Side-chain choices in a minibinder for a cysteine-rich CPCC domain-containing protein

The surface this binder covers is built from helices and strands of its target, a cysteine-rich CPCC domain-containing protein. The strands contribute mostly aromatic and aliphatic side chains, while the helices mix leucines, prolines and other nonpolar residues with charged ones.

The target sequence is: MDDIWDIDDWVEEAARHEVYSFSPKDVAAATMLPLHVIFKRLLELVNRGKVTSHFEVRCPICSSVTPVDLEVLAADPTCACGDHDEYEVTPELIYVFFKIRPEYIKWVQKRNENHRGIRRFTRR

The starting design is a helical minibinder of 77 residues: SKAERIIRFIEEHIEMLGKPETFHEAAMKIIALLILILPKEKADRALDRILEVLAELENKPPEGQKAIQEIVEEELQ

Predicted complex (target, then binder):
């Protein structure tokens, strides 16, 4: 049972469709794999230089997301979103997400043009 | 200190482990927070141990919460 091929394939298809960032839940919805399997594989893909891991805060008012540095957030747990006031960042507002490295996107797009298998993308 | 503040975030996320709907997401956040403050060897060990809890106790959030809390306390000293 090499479920990691399904995860790797999903990330490659996301790169082909110019999906630059995604969450473990996006992969789970597409692959139907347990989140712990997905998270472990995504961290291995970080080590292999295909993706990077990040944190974001989701605004409780407008739901827009702001990438954050957790050391900065830990020192000052506030965030601002567009045109409204600063808000206190609580644990439920912090999310882990992954970005596909630009050099991997270029490699995938140069090699492949018409291969599709992914049902869902978080986009842009 | 920054480490103290990150430990506070970890403790807050441990509270979220008690509910089935937030269990996995909170566990992933805790792993990511531990990576920020632990040496790589300890962070890798914590990752493996927490992933094992997720695999075995995902349907038992109170037991999973207690197990992850114990892992965190041990790895942080």
């Amino acid at each position: 049972m090499d479920d990691i091929w399904d995860i790797d394939d999903w990330v490659e298809e996301a790169a082909r469709h110019e999906v630059y960032s995604f969450s473990p839940k996006d992969v789970a919805a597409a692959t139907m794999l347990p989140l712990h399997v997905i998270f472990k594989r995504l961290l291995e893909l970080v080590n292999r230089g295909k993706v990077t891991s990040h944190f974001e805060v989701r605004c409780p008012i407008c739901s827009s997301v702001t990438p954050v540095d957790l050391e900065v957030l830990a020192a000052d747990p506030t965030c601002a979103c567009g045109d409204h006031d600063e808000y206190e960042v609580t644990p439920e507002l912090i999310y882990v997400f992954f970005k596909i490295r630009p050099e991997y996107i270029k490699w995938v797009q140069k090699r492949n043009e018409n291969h599709r298998g992914i049902r869902r993308f978080t986009r842009r | 200190s920054k480490a103290e503040r990150i430990i506070r975030f970890i403790e807050e996320h441990i509270e979220m482990l008690g509910k089935p709907e937030t269990f996995h997401e909170a566990a992933m956040k805790i792993i990511a927070l531990l990576i920020l403050i632990l040496p790589k060897e300890k962070a890798d060990r914590a990752l493996d141990r927490i992933l094992e809890v997720l695999a075995e106790l995902e349907n038992k959030p109170p037991e999973g919460q207690k197990a992850i809390q114990e892992i965190v306390e041990e790895e942080l000293q």

All structures and binding effects described here come from computation, with none measured in an experiment. Each round makes one or more substitutions in the incumbent, the best design so far, and compares the variant with it.

With M to R at position 16, does the binder match, exceed or fall short of the starting design? Its predicted binding falls short. M16, in the binder's first helix, rests against target P91 and E92. Arginine might seem a good partner for that glutamate, but the variant cannot be placed reliably on the target, so its contacts offer no explanation. The starting design remains the incumbent.

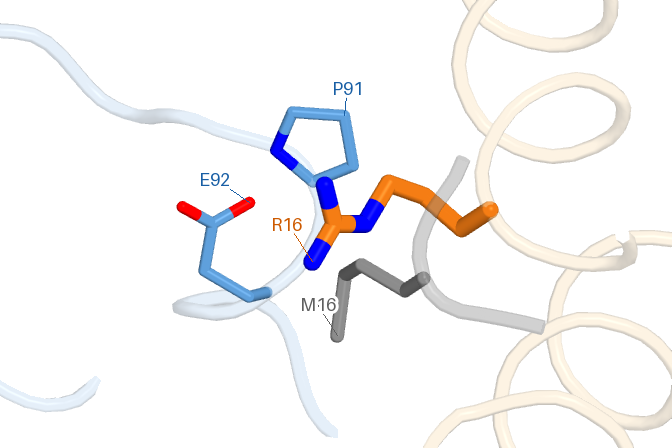
M to R at position 16 near target P91 and E92, with the old side chain in gray, the new one in orange and target residues in blue. Here and below, any dashes link polar atoms that lie close in one sampled model; the text goes by what most predictions agree on, which may be fewer bonds.

Is K to T at position 29 bad news for binding? No, predicted binding rises sharply. K29, in the binder's second helix, hydrogen-bonds to the backbone of target P91 and I94 and lies against I94. Threonine gives up those contacts and meets target L70, while binder L36 shifts from L70 to target E71. A short, uncharged side chain probably suits this largely nonpolar patch, where burying a lysine may cost more than its hydrogen bonds repay. T29 is carried forward.

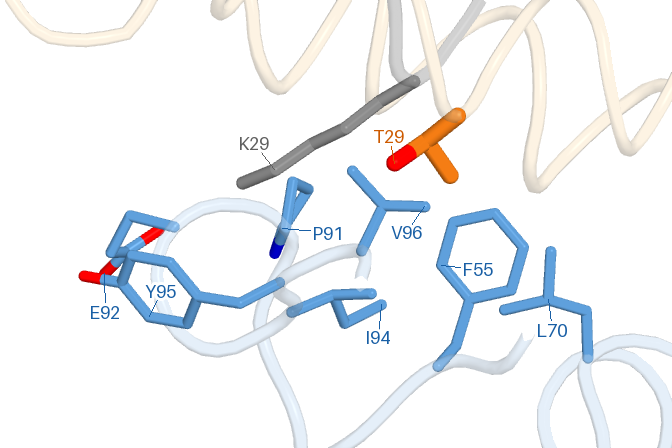
K to T at position 29, with target F55, L70, P91 and I94 among the residues shown.

Does E to A at position 58 make a weaker or stronger partner for the target? Weaker, the prediction suggests. E58 sits in a binder loop and only grazes target H36, and alanine has no lasting contact with the target. So small a change in contacts does not readily explain the loss. E58 stays.

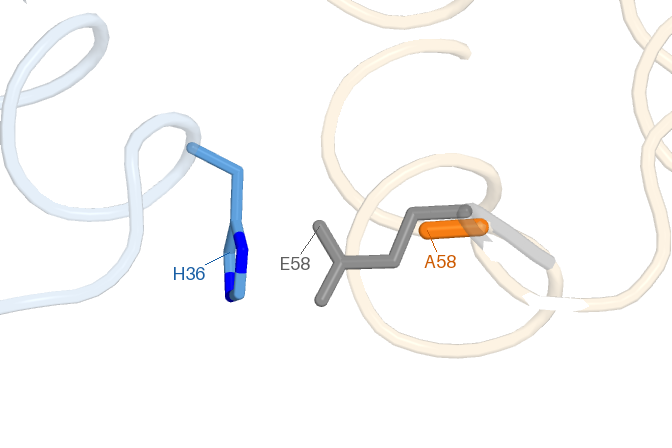
E to A at position 58, beside target H36.

How should a variant with M to L at position 28 and P to K at position 62 rank against the incumbent? Far below it in predicted binding. In the second helix, M28 reaches target F39 and V96, whereas the branched leucine keeps only F39. Position 62, in the fourth helix, makes no stable target contact with either residue. Poorer packing at 28 is plausible, but replacing a proline could also affect the binder's shape. Neither substitution is kept.

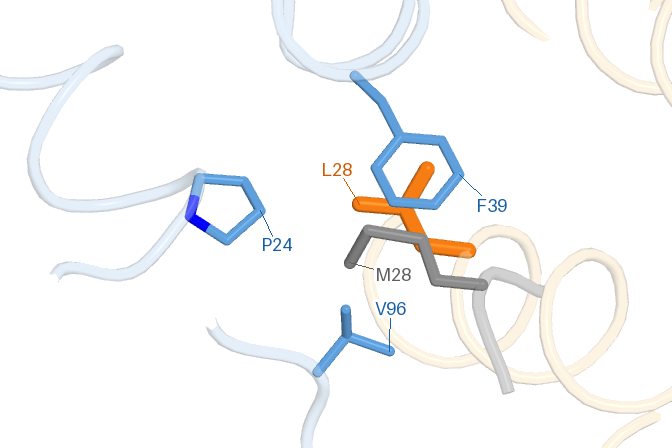
M to L at position 28, with target P24, F39 and V96.

Suppose R to I at position 8 and A to T at position 55 are both present. Does the design become a poorer binder? Yes, it is predicted to. Position 8, in the first helix, has no persistent target contact before or after. In the third helix, A55 sits against target H36, and threonine forms a hydrogen bond to it instead. That new bond does not make the pair an improvement, and the contacts leave open which substitution does the harm. Both are dropped.

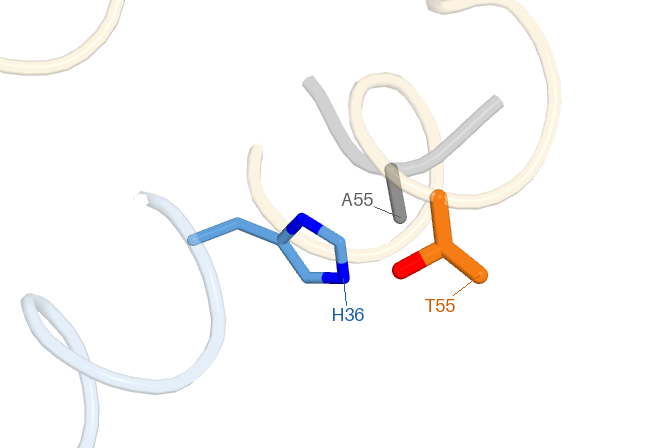
A to T at position 55, beside target H36.

What is the expected outcome of L to Q at position 54? Probably diminished binding. Both side chains lean on target H36 from the binder's third helix, and the variant even gains a salt bridge between binder D48 and target K40. A polar amide may simply cover the histidine ring less favorably than leucine does. L54 stays.

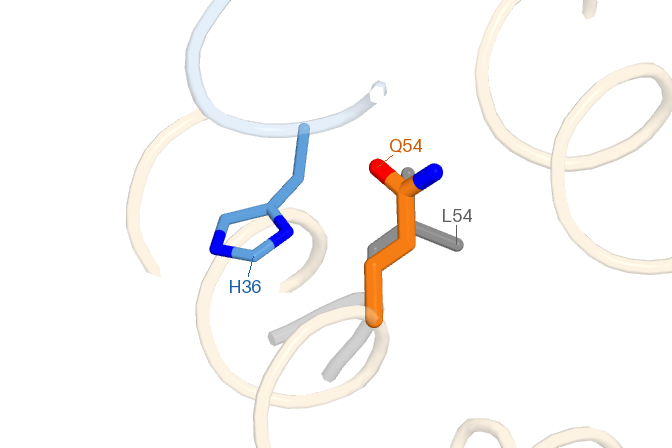
L to Q at position 54, beside target H36.

With F to M at position 9 and L to T at position 47, does binding match, exceed or fall short of the incumbent's? It is predicted to exceed it by a wide margin. F9, in the first helix, contacts target L73, A74 and I94, while the more flexible methionine settles against L70 and A74. In the third helix, L47 presses on target L43, which threonine only brushes.

Elsewhere, binder E12 and H13 gain contact with target P91, the histidine through a hydrogen bond to its backbone, and binder E25 meets target K25. Smaller side chains may let the helices seat better, though neither substitution can be credited alone. Both are carried forward.

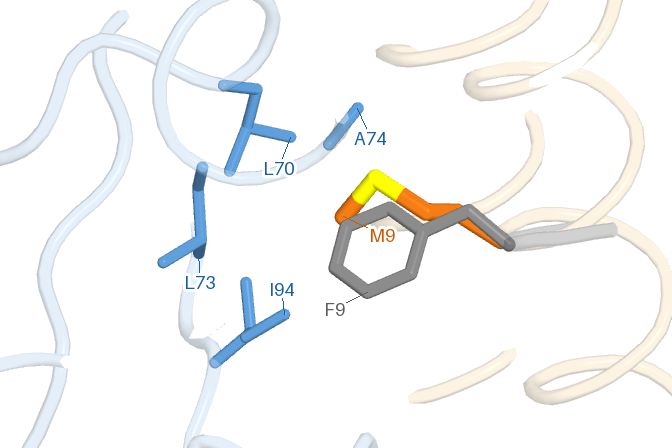
F to M at position 9, with target L70, L73, A74 and I94.

Does I to V at position 6 spell trouble for binding? No, the prediction is neutral. I6, in the first helix, skims target L70, E71 and A74, and the shorter valine loses steady contact. Such light touches apparently contribute little. The incumbent keeps I6.

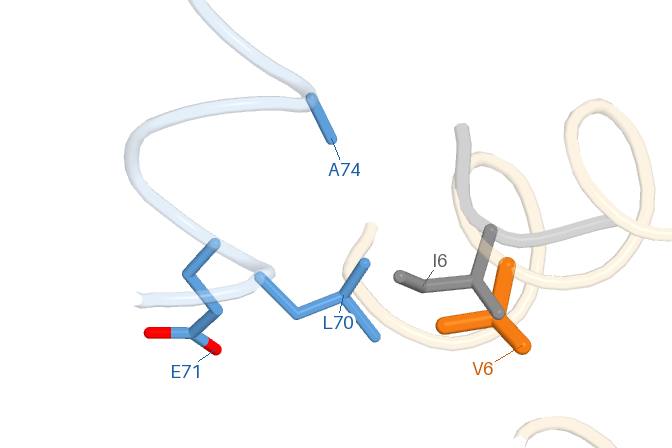
I to V at position 6, with target L70, E71 and A74.

Is a variant with K to N at position 2 and M to L at position 28 a weaker or stronger partner? It appears weaker in the model. K2, in the first helix, forms a salt bridge with target E71, which asparagine hardly reaches. Leucine at 28 contacts target P24 and F39, just as methionine does. The lost salt bridge is one candidate cause, but L28 has now appeared in two losing variants and may fit less well despite having the same neighbors. Neither is adopted.

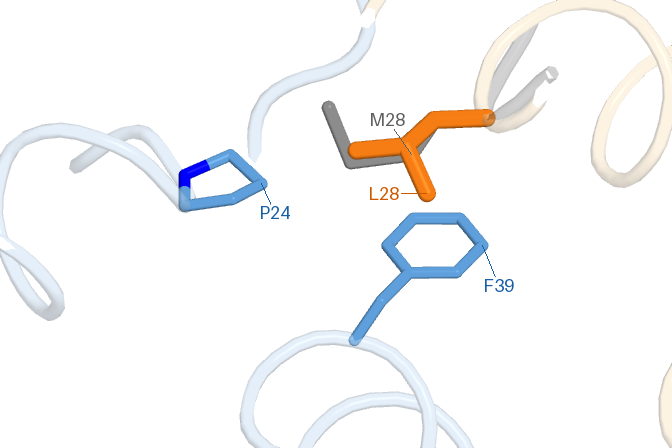
M to L at position 28, with target P24 and F39.

Where does E to L at position 12 rank against the incumbent? Level with it in computed binding. Either side chain lies against target P91 from the first helix, and binder L33 picks up target F55 without evident benefit. The charge at position 12 seems dispensable, but E12 is retained.

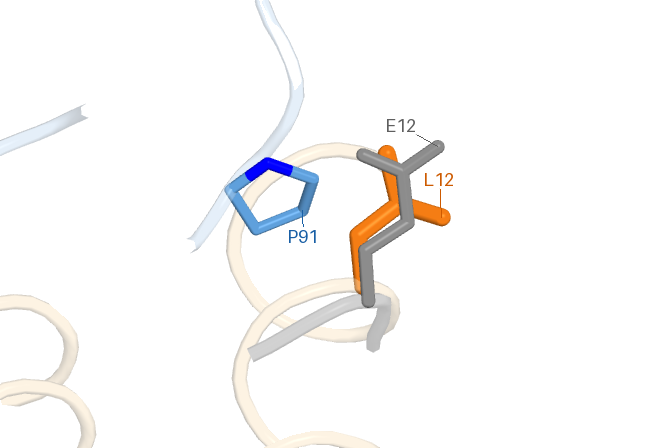
E to L at position 12, beside target P91.

Suppose the binder carries L to R at position 51 and L to Y at position 54. Is it a poorer binder? Yes, a much poorer one by prediction. Both third-helix leucines contact target H36, and L51 also lies along target K40. In the variant's pose, arginine merely grazes target N47, and tyrosine sits on target F39 and L43. Binder E12 and H13 also lose target P91. Together the substitutions seem to unseat this helix, and both are discarded.

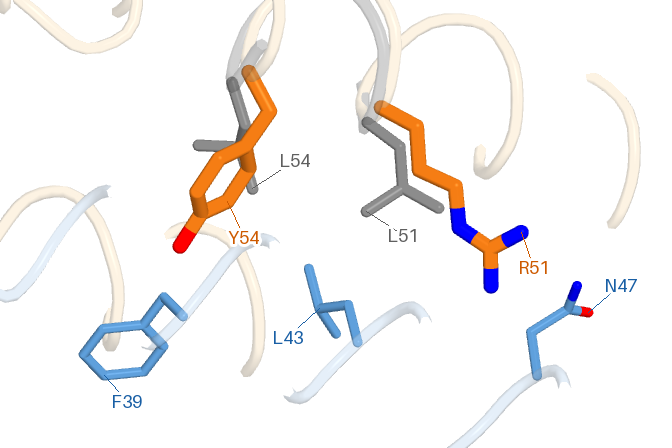
L to R at position 51 and L to Y at position 54, with the old binder overlaid on the new pose near target F39, L43 and N47.

What should be expected from K to N at position 2 with H to E at position 24? Probably unchanged binding. Asparagine stays against target E71 without the salt bridge, and glutamate in the second helix takes over histidine's contact with target L35. Unless their effects cancel, both positions look tolerant. The incumbent stands.

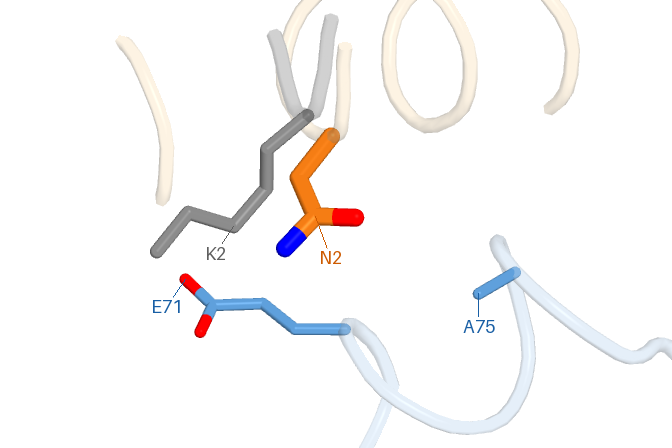
K to N at position 2, with target E71 and A75.

With A to L at position 32, does the variant retain, exceed or fall short of the incumbent's binding? It exceeds it, according to the prediction. A32, in the second helix, touches only target F55. Leucine extends to target F39, S53 and V96 as well, probably filling nonpolar space between helix and strands that alanine leaves open.

Nearby, binder T29 gains target F55 and binder E25 hydrogen-bonds to the backbone of target V96. Binder M9 adds target L73, although E12 and H13 of the binder loosen their hold on target P91. L32 is carried forward.

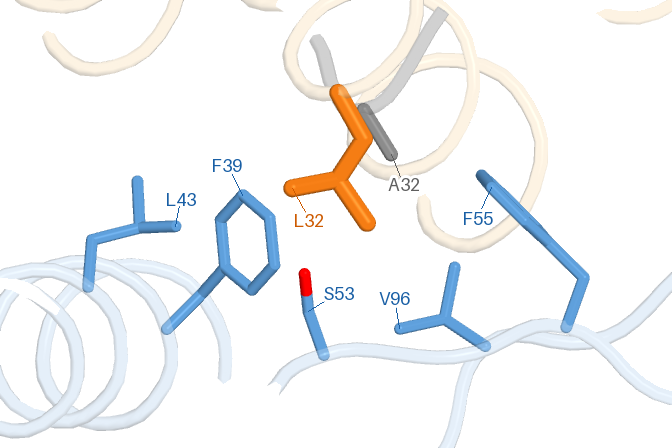
A to L at position 32, with target F39, L43, S53, F55 and V96.

Is L to I at position 51 bad news for binding? No, modelled binding stays about the same. Isoleucine rests against target K40 as leucine does, suggesting that either hydrophobic shape suits the hydrocarbon stem of that lysine. L51 remains.

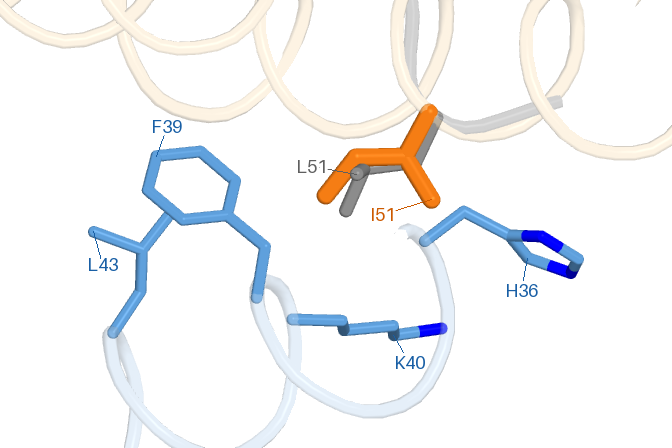
L to I at position 51, with target H36, F39, K40 and L43.

Do I to A at position 6 and E to L at position 12 make a weaker or stronger partner? Apparently neither, in the prediction. Alanine loses the contact that I6 now makes with target E71, while position 12 only brushes target P91 with either residue. This agrees with the earlier tolerance at both positions, and the incumbent is unchanged.

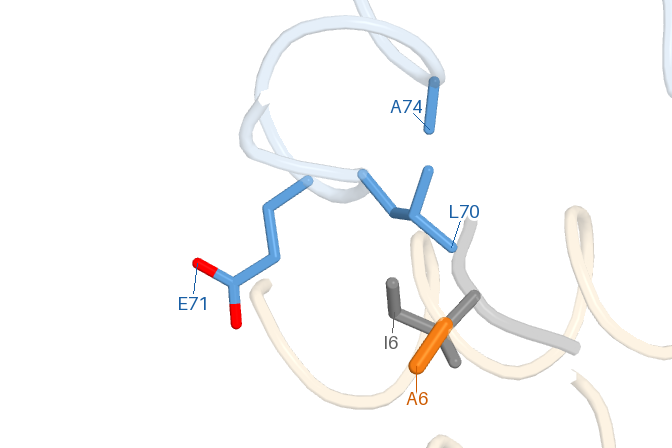
I to A at position 6, with target L70, E71 and A74.

How does K to N at position 2 rank on its own? Level with the incumbent in predicted binding. A hydrogen bond to target E71 replaces the salt bridge at no evident cost. This points to leucine at 28 as the likelier liability in their earlier pairing, although the incumbent has changed since then. K2 stays.

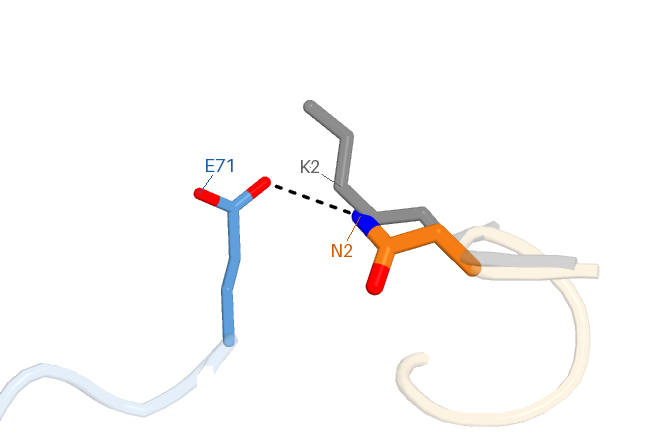
K to N at position 2, beside target E71.

Suppose H to W at position 24 and L to W at position 54 are made together. Does the binder become poorer? No, it is predicted to be about as good as before. W24 keeps target L35 and adds K25, while W54 keeps target H36 and adds L35 and F39. There seems to be room for large rings, but the broader contact brings no net gain. Neither is carried forward.

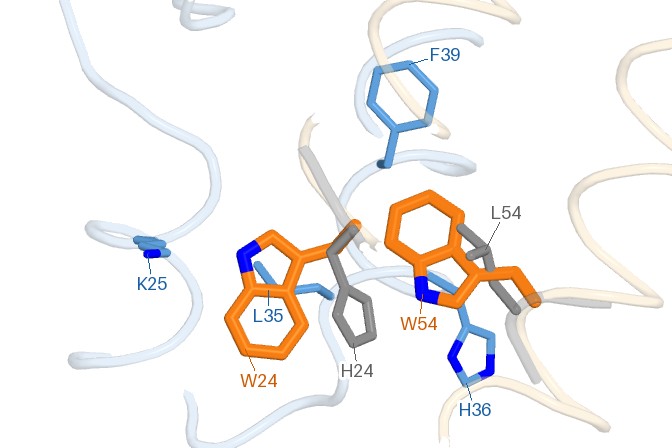
L to W at position 54 and H to W at position 24, with target K25, L35, H36 and F39.

What is the expected outcome of L to K at position 51? Probably greatly diminished binding. Leucine lies against target K40, whereas lysine scarcely touches it or target H36, and binder M9 loses target L73. Lost nonpolar packing and repulsion between the lysines are likely causes. That reading also fits the tolerated isoleucine and the large drop in the variant with arginine here. L51 is kept.

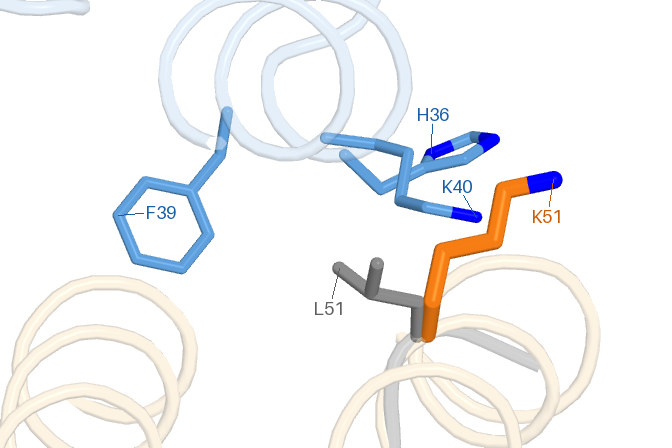
L to K at position 51, with target H36, F39 and K40.

The best design overall carries F to M at position 9, K to T at position 29, A to L at position 32 and L to T at position 47. Its predicted binding is far better than that of the starting design, and its interface is modelled with confidence.

Its sequence is: SKAERIIRMIEEHIEMLGKPETFHEAAMTIILLLILILPKEKADRATDRILEVLAELENKPPEGQKAIQEIVEEELQ

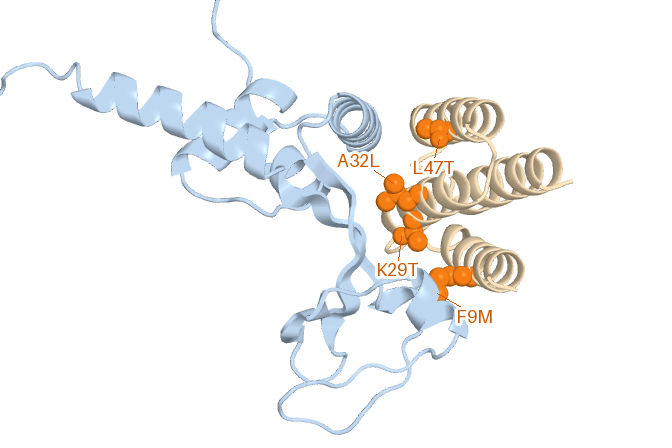
The final complex, with the target in pale blue, the binder in pale orange and side chains that differ from the start as orange spheres.

What, then, does this target want from a binder? The predictions favor an uncharged, closely fitted center on the second helix: compact threonine at 29 against target F55, leucine at 32 spanning target F39, S53, F55 and V96, and probably methionine at 28 against target P24 and F39. They also favor methionine at 9, over target L70, L73 and A74, paired with threonine at 47. On the third helix they prefer leucine or isoleucine at 51 beside target K40, and a hydrophobic side chain at 54 against target H36.

Binder positions 2, 6, 12 and 24 appear tolerant of the substitutions tried. The predictions argue most strongly against lysine at 29 and positive charge at 51, and also against arginine at 16, glutamine at 54, alanine at 58, and isoleucine at 8 combined with threonine at 55.